# A nanobody against a bacterial MoaD/ThiS family protein

The binder covers a largely hydrophobic strand surface on a bacterial MoaD/ThiS family protein, along with a polar loop on one side and the C-terminal tail on the other. All structures and binding outcomes here are in silico predictions, and none has been measured.

Target sequence: MMARVEVQLPSVFTPIVAGRLAFALEAESLRAAWQALRRERPEVGLHLFDENGELRRHVLCFHNDRNSRWLQGGDAPLRDGDTLLFMQAVSGG

Starting nanobody: DVQLQASGGGSVQAGGSLRLSCVASQNLPDDIAYGWYRQVPGSQRERVALIVLDNTIYAGSVEGRFTISRDNAKNSIYLQMNNLKPEDSAVYYCRADSPSEYWGQGTQVTVSS

This is the structural model for those sequences.
């Protein structure tokens, strides 16, 4: 079932998205949302995901404030009003 | 795994400052997120700030006034709150986003006009 979720990008994306760091996205699951983001926003997806559609090494995704890596299979069903927060977690880089 | 002890709340006049502390029971893992959240009775809890490694995010309502930081030598997460406003009054909770998810107990912040 498709859910409408709010995506928030880290501030480093400001020039890429002309300051629109938050936007809505529709998807059934967290992993489907990643694929939708790659397809619908390739200028953003290029920086968040590798060629296999996995998060890049320094990128984190939080589903309702839970790191996706703590979720079973790195995935979860989505519900309307959920939030997806992307961060770049680099130490000094 | 991690037990969190929050402190530093209190009463302050508008425009004042407070510093909240959250002491972890063991070394702070680098690869999990730590955060401060606040809740007013009858409302949903809201994220105030999040930190993972050297990266931080703030709620728009507190950006420029609040600073989250961590001190691994003291196993502590801090929230420096400057230019406090009455709408900042709430119970503040610290959180560790580990696989088991841990919350500190709340510390009350009350800002009077």
């Amino acid at each position: 079932m498709m859910a409408r979720v709010e995506v928030q990008l880290p501030s480093v994306f400001t020039p890429i998205v002309a300051g629109r760091l938050a936007f809505a996205l529709e998807a059934e699951s967290l992993r489907a949302a990643w694929q939708a983001l790659r397809r619908e926003r390739p200028e953003v997806g290029l920086h968040l995901f590798d060629e296999n559609g996995e998060l890049r090494r320094h990128v984190l995704c939080f589903h309702n404030d839970r790191n996706s890596r703590w979720l079973q299979g790195g995935d979860a069903p989505l519900r309307d009003g959920d939030t997806l927060l992307f961060m770049q977690a680099v130490s000094g880089g | 795994d991690v037990q969190l002890q929050a402190s530093g709340g209190g009463s302050v006049q508008a425009g004042g400052s407070l510093r909240l502390s959250c002491v972890a029971s063991q070394n702070l893992p680098d690869d999990i997120a730590y955060g401060w959240y606040r809740q007013v009775p009858g409302s949903q809890r809201e994220r105030v700030a999040l930190i993972v490694l050297d990266n931080t995010i703030y709620a728009g309502s507190v950006e420029g006034r609040f600073t989250i930081s961590r001190d691994n030598a003291k196993n502590s997460i801090y929230l420096q709150m400057n230019n406090l406003k009455p709408e900042d009054s709430a119970v503040y909770y610290c959180r560790a986003d580990s696989p088991s998810e841990y919350w500190g107990q709340g510390t009350q912040v009350t800002v009077s006009s």

Residues are numbered sequentially along each chain, without an antibody numbering scheme. The target's strand surface includes Leu60, Phe62, Leu85 and Met87. Its polar loop spans Asn64 to Asn67, followed by helical Trp70, and its tail includes Ala89 to Gly92. Every substitution is in the binder, and each variant is compared with the reference, the best design so far.

## The polar loop and the tail

Q: Were the binder to carry Asp97Tyr, how would it likely fare against the reference?

A: Likely far worse, with no reliable docking. Asp97, in CDR3, forms a salt bridge with target Arg66 and hydrogen-bonds to the backbone of target Asn67. A bulky, neutral ring probably cannot replace that compact carboxylate.

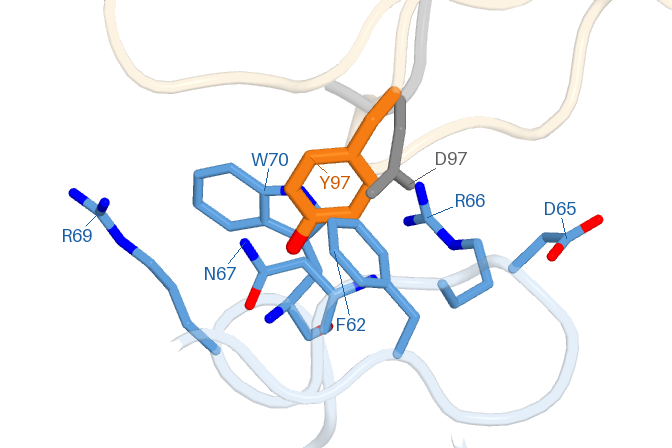
Asp97Tyr, laid onto the reference pose near target Arg66, Asn67 and Trp70, with the old side chain gray, the new one orange and target residues blue. In every panel, a dashed line is a polar contact in that particular model; only those that persist from model to model count as bonds in the text.

Q: Say we engineer in Asn55Leu and Pro99Ala. Is a gain or a loss in binding predicted?

A: A loss. Asn55, in CDR2, hydrogen-bonds to the backbone of target Gln88 and Val90, whereas leucine only rests against that stretch. Ala99 keeps proline's contacts in CDR3. The lost hydrogen bonds are a plausible cause, though neither substitution is tested alone.

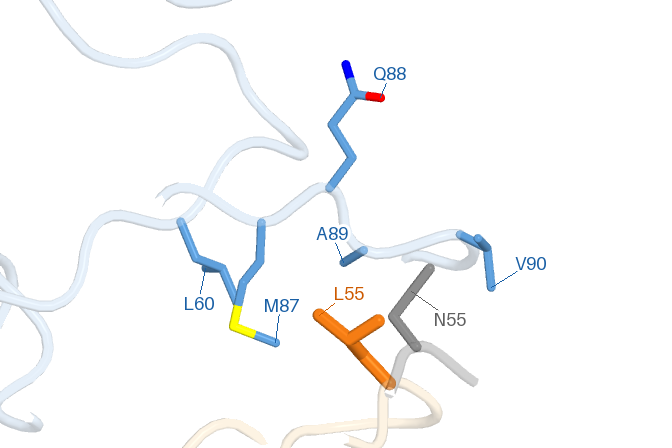
Asn55Leu beside target Met87, Gln88, Ala89 and Val90.

Q: Compare the Ile32Gly, Val52Phe variant with the reference: which is predicted to bind more tightly?

A: The reference, by far. In CDR1, Gly32 gives up isoleucine's contact with target Trp70. In CDR2, Phe52 trades target Ala89 for Phe62. CDR3 also loses backbone hydrogen bonds, suggesting that the pair disturbs how the binder sits.

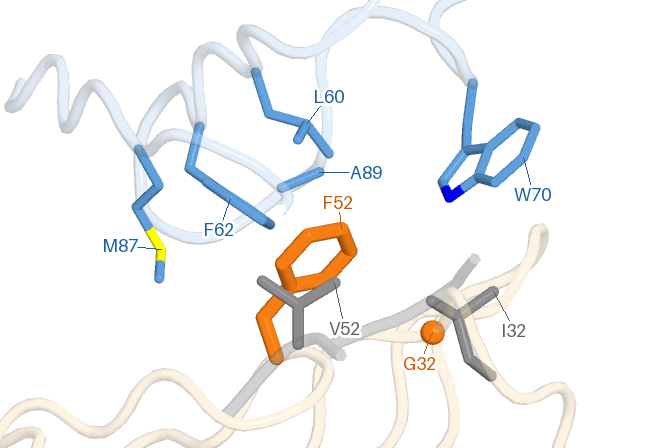
Val52Phe and Ile32Gly with target Leu60, Phe62, Trp70, Met87 and Ala89.

Q: In which direction are Arg95Phe, Pro99Leu, Ser100Arg and Glu101Leu together expected to shift affinity?

A: Sharply downward, and the model finds no convincing complex. In the reference, Arg95 hydrogen-bonds to the backbone of target Asp65, while Pro99 and Glu101 touch target Arg66. A greasier CDR3 with one acid fewer probably suits this polar loop poorly.

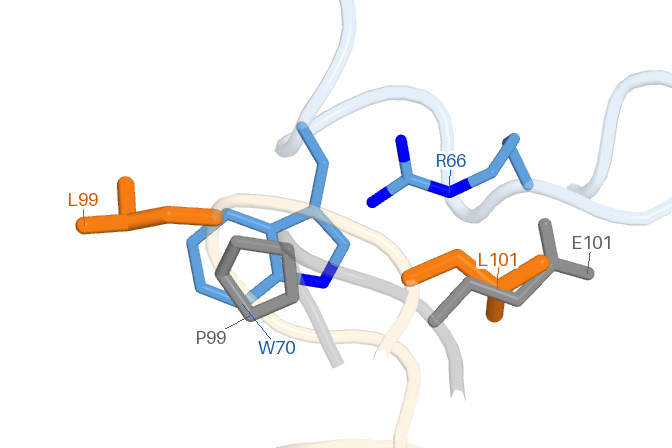
Pro99Leu and Glu101Leu near target Arg66 and Trp70.

Q: Is the Leu53Met, Ser98His variant predicted to be the better binder?

A: No, it is predicted worse. Leu53, in CDR2, lies against target Ala89 and Val90, but methionine only grazes Ala89. His98 reaches target Trp70 while losing serine's backbone hydrogen bond to Arg66. Either loss could matter.

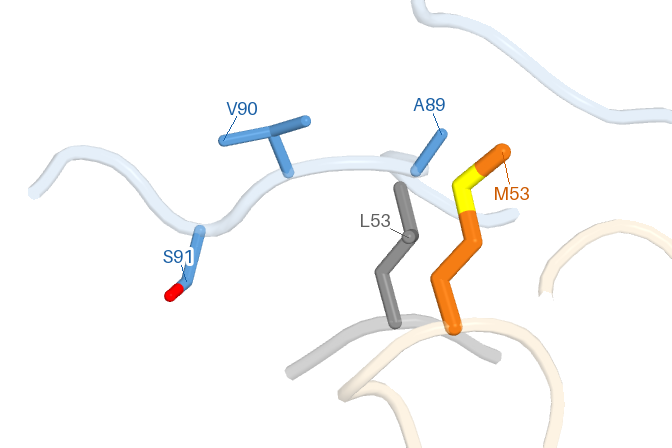
Leu53Met beside target Ala89, Val90 and Ser91.

## The strand surface and its edges

Q: With Ala33Trp and Ser98Val, how would the binder likely fare?

A: Likely far worse, without a dependable pose. Ala33, in CDR1, sits against target Phe62, where tryptophan may not fit. Valine also places a branched hydrophobic group where Ser98 meets target Arg66, so the cause remains ambiguous.

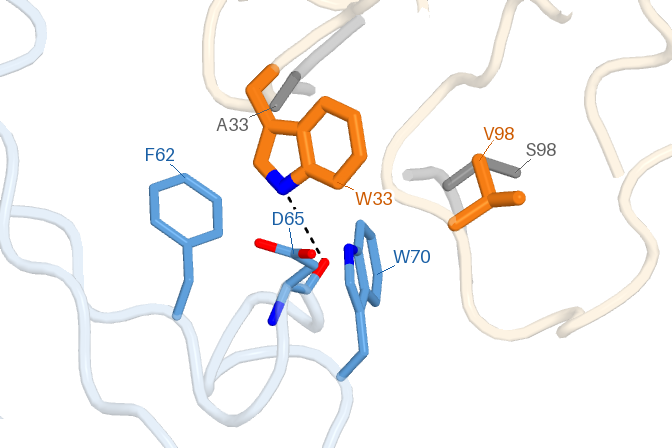
Ala33Trp and Ser98Val near target Phe62, Asp65 and Trp70.

Q: Say we introduce Ala33Pro, Leu53Phe, Pro99Gly and Ser100Phe. Predicted gain or loss?

A: A large loss. Pro33 keeps the contact with target Phe62, and Phe53 extends along the tail to Ser91. However, Gly99 loses its backbone hydrogen bond to target Arg66 and only brushes Trp70, Phe100 finds no stable partner, and Asp97's salt bridge disappears. A loosened CDR3 may be responsible.

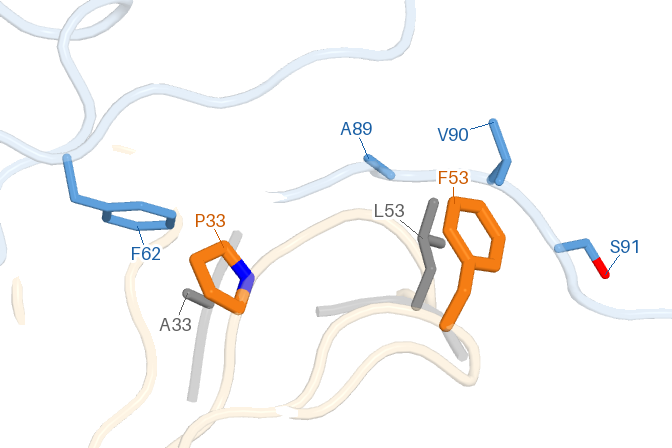
Leu53Phe and Ala33Pro with target Phe62, Ala89, Val90 and Ser91.

Q: Which should bind more tightly in the model, the Thr56Gly, Glu101Met variant or the reference?

A: The reference. Gly56, in CDR2, loses threonine's faint contact with target Met87. Met101 scarcely reaches target Arg66, which glutamate lay against. Binder Tyr37 and Arg95 also lose some of their hold on target Asp65, so the effect may be indirect.

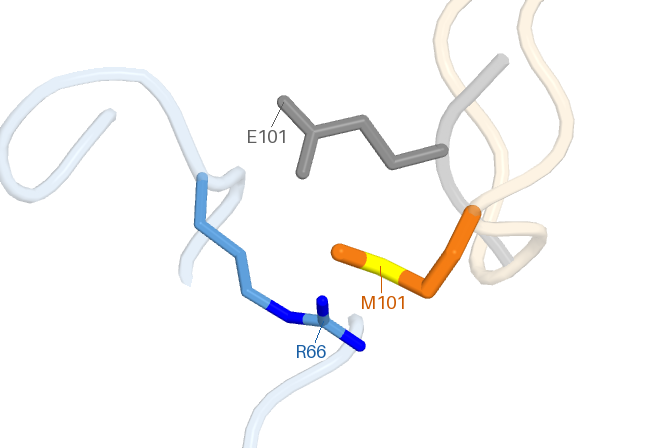
Glu101Met beside target Arg66.

Q: Predict the direction in which Ile57Trp and Arg95Lys shift affinity.

A: Upward; affinity likely rises. Trp57, in CDR2, covers target Leu85 and Met87 as isoleucine did, and its broad ring probably suits this hydrophobic patch. Lys95 preserves the hydrogen bond to the backbone of target Asp65, and binder Leu50 now meets target Met87. Both substitutions enter the reference.

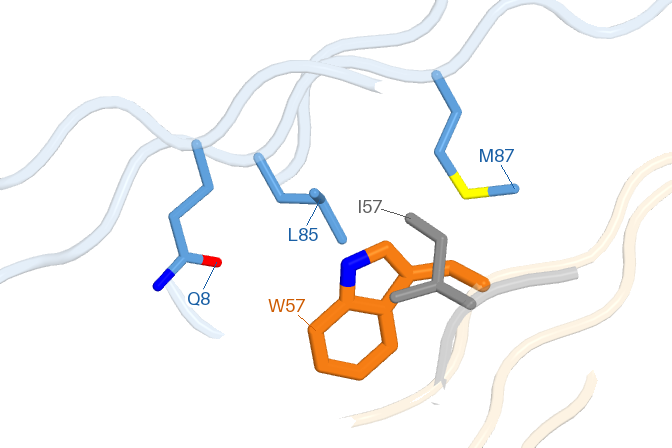
Ile57Trp with target Gln8, Leu85 and Met87.

Q: Is a variant with Ile32Tyr, Leu50Asn, Ser98Gly and Pro99Val predicted to bind better?

A: No, far worse, and its placement is uncertain. Leu50, in CDR2, lies on target Phe62 and Met87, an unfavorable setting for a polar amide. The other substitutions alter residues facing target Arg66 and Trp70, so no single cause stands out.

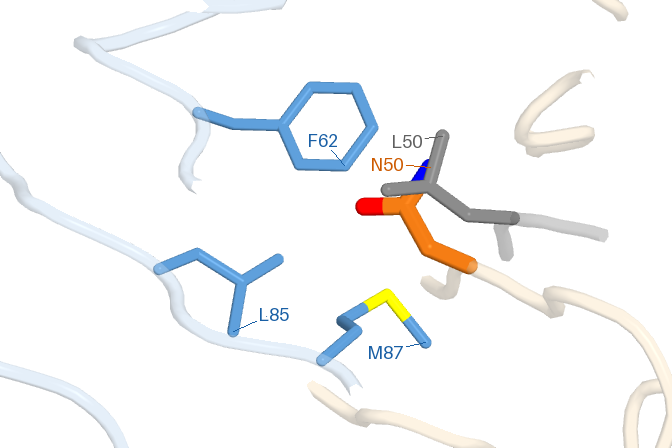
Leu50Asn with target Phe62, Leu85 and Met87.

## From the strands to the tail

Q: Were the binder to carry just Ala33Pro and Leu53Phe, how would it likely compare?

A: Likely worse than the reference. Pro33 stays on target Phe62, and Phe53 spreads from target Ala89 to Val90 and Ser91. Meanwhile, binder Ile32 leaves target Trp70, Val52 leaves target Leu60, and Asp54 loses its hydrogen bond to target Gly92. These losses may offset the wider coverage.

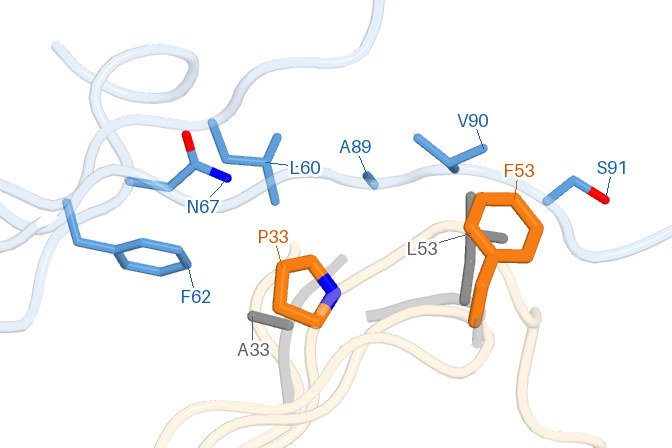
Leu53Phe and Ala33Pro with target Leu60, Phe62 and Ala89 to Ser91.

Q: Say we combine Asp31Glu, Ala33Pro, Leu53Phe and Glu101Asp. Does the model predict a gain or a loss?

A: A gain. Phe53 again spans target Ala89 to Ser91, while Pro33 now touches both Leu60 and Phe62. Binder Asp97 adds hydrogen bonds to target Asn67 and Trp70. The acid swaps are all that separate this variant from the last, yet Glu31 only skims target Ala89 and Asp101 leaves target Arg66, so their own contacts do not explain the benefit. All four substitutions are kept.

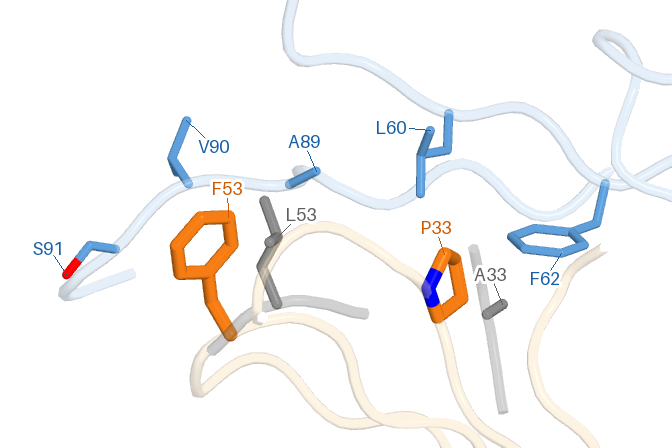
Leu53Phe and Ala33Pro beside target Leu60, Phe62 and Ala89 to Ser91.

## CDR3 and CDR2 across the interface

Q: Compare Ser98Asp with the reference: which is expected to bind more tightly?

A: The Ser98Asp variant, which becomes the reference. Like serine, aspartate only grazes target Arg66 and Trp70, though its charge may complement the arginine. Elsewhere, framework Arg47 gains a salt bridge with target Asp65, and Asp54 regains its hydrogen bond to target Gly92.

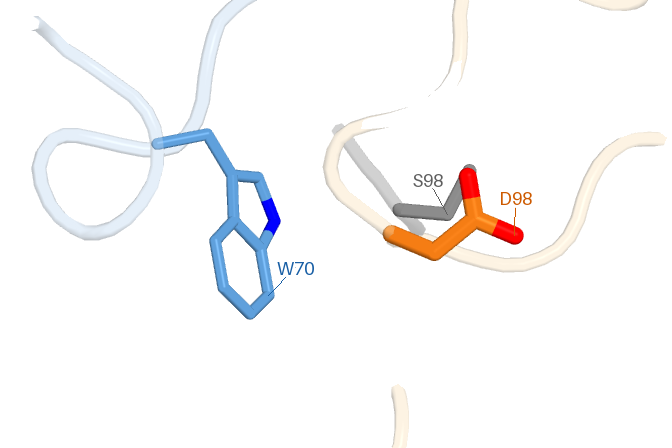
Ser98Asp near target Trp70.

Q: Which way should Glu31Asp, Leu50Asp, Asp54Asn and Pro99Ile move predicted affinity?

A: Steeply downward, with no trustworthy pose. Asp50 would put a charge against target Phe62 and Met87, plausibly a heavy cost. The variant also alters Asp54, which bonds to the backbone of target Gly92, and Pro99, which rests on target Trp70, so blame cannot be apportioned.

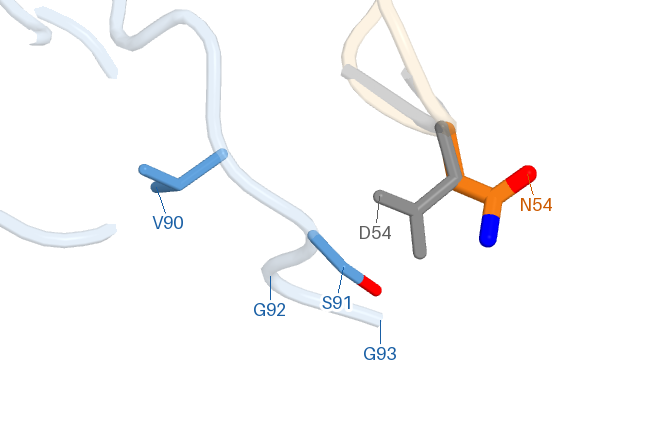
Asp54Asn, laid onto the reference pose, beside target Val90 to Gly93.

Q: Is Leu50Tyr predicted to give the better binder?

A: No, a worse one. Tyrosine keeps leucine's contacts with target Phe62 and Met87 and adds Leu85. However, binder Arg47 shifts and loses its salt bridge with target Asp65. The larger ring may crowd its neighbor.

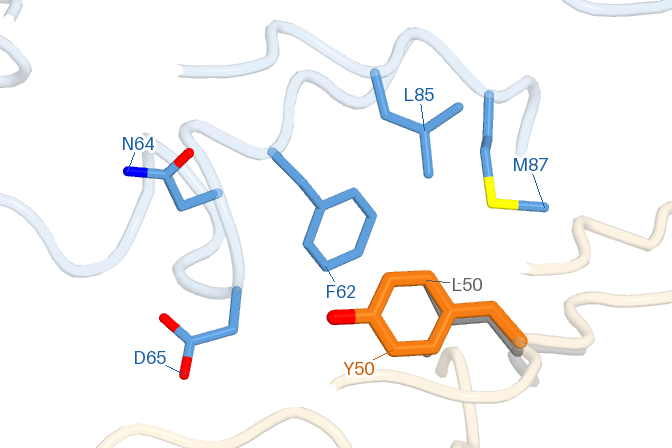
Leu50Tyr among target Phe62, Asn64, Asp65, Leu85 and Met87.

Q: How would a binder carrying Glu31Asp and Trp57Val likely fare?

A: Likely far worse. Val57 still touches target Leu85 and Met87, but cannot make the hydrogen bond that Trp57 now donates to target Gln8. Asp31 skims target Ala89 much as glutamate does. Binder Arg47 also loses its salt bridge, which may add to the cost.

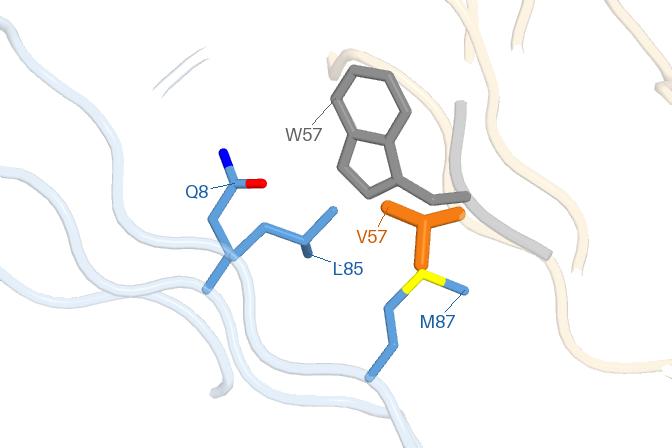
Trp57Val with target Gln8, Leu85 and Met87.

Q: Say we engineer in Ser100Val. Predicted gain or loss?

A: A loss. Ser100 only brushes target Arg66, and valine makes no lasting contact. Binder Val52 also slips off target Met87, but the contacts offer no clear explanation.

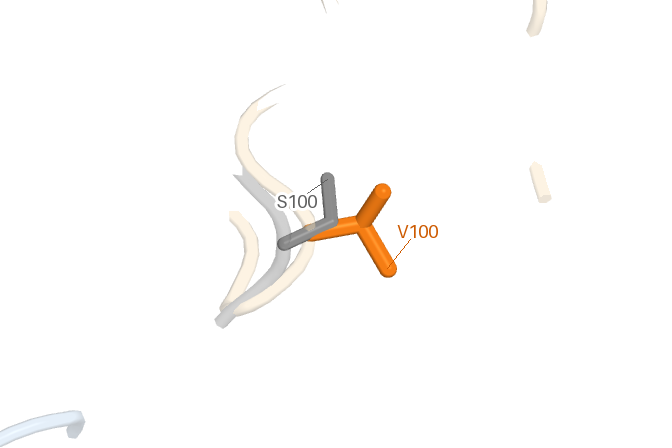
Ser100Val, with no target residue close enough to be drawn.

Q: Which is predicted to bind more tightly, Trp57Val alone or the reference?

A: The reference. Valine again stays on target Leu85 and Met87 without bonding to Gln8, suggesting that tryptophan's breadth and ring NH both help. The predicted drop is smaller than when Glu31Asp accompanies it, which points to a benefit from Glu31 too.

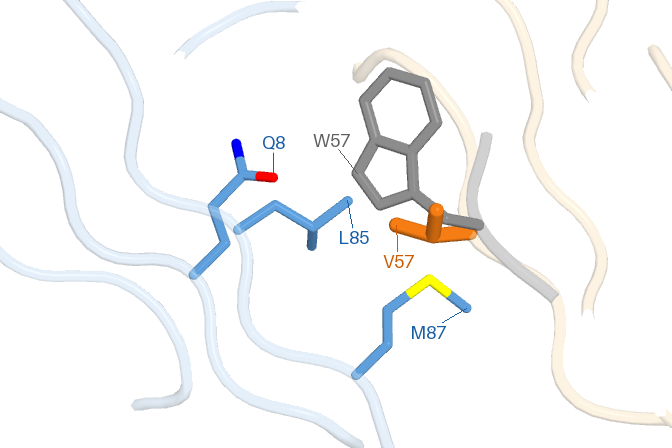
Trp57Val alone, beside target Gln8, Leu85 and Met87.

## What this target wants from a binder

The best design carries Asp31Glu, Ala33Pro, Leu53Phe, Ile57Trp, Arg95Lys, Ser98Asp and Glu101Asp. It is predicted to bind far better than the starting nanobody, with a confidently modelled interface.

Final nanobody: DVQLQASGGGSVQAGGSLRLSCVASQNLPDEIPYGWYRQVPGSQRERVALIVFDNTWYAGSVEGRFTISRDNAKNSIYLQMNNLKPEDSAVYYCKADDPSDYWGQGTQVTVSS

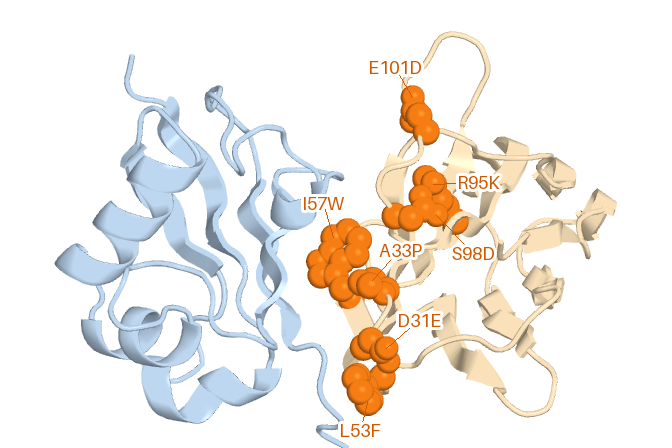
The final complex, with the target pale blue, the binder pale orange and side chains that differ from the start as orange spheres.

On the target's strands, the predictions favor modest hydrophobic side chains at binder positions 33, 50 and 52, and tryptophan at 57, where it can also hydrogen-bond to target Gln8. Along the tail, they favor Asn55 and Asp54 bonding to exposed backbone. Phe53 covers that tail, but it and Pro33 appear in an improved design only alongside Glu31 and Asp101.

At the polar loop and Trp70, the predictions favor Asp97, Asp98 and Pro99, with framework Arg47 pairing with target Asp65. They disfavor tyrosine at 97 or 50 and valine at 57 or 100. Less certainly, because these changes come only in combinations, they also argue against bulky rings at 33 or 52, asparagine or aspartate at 50, and replacing Pro99.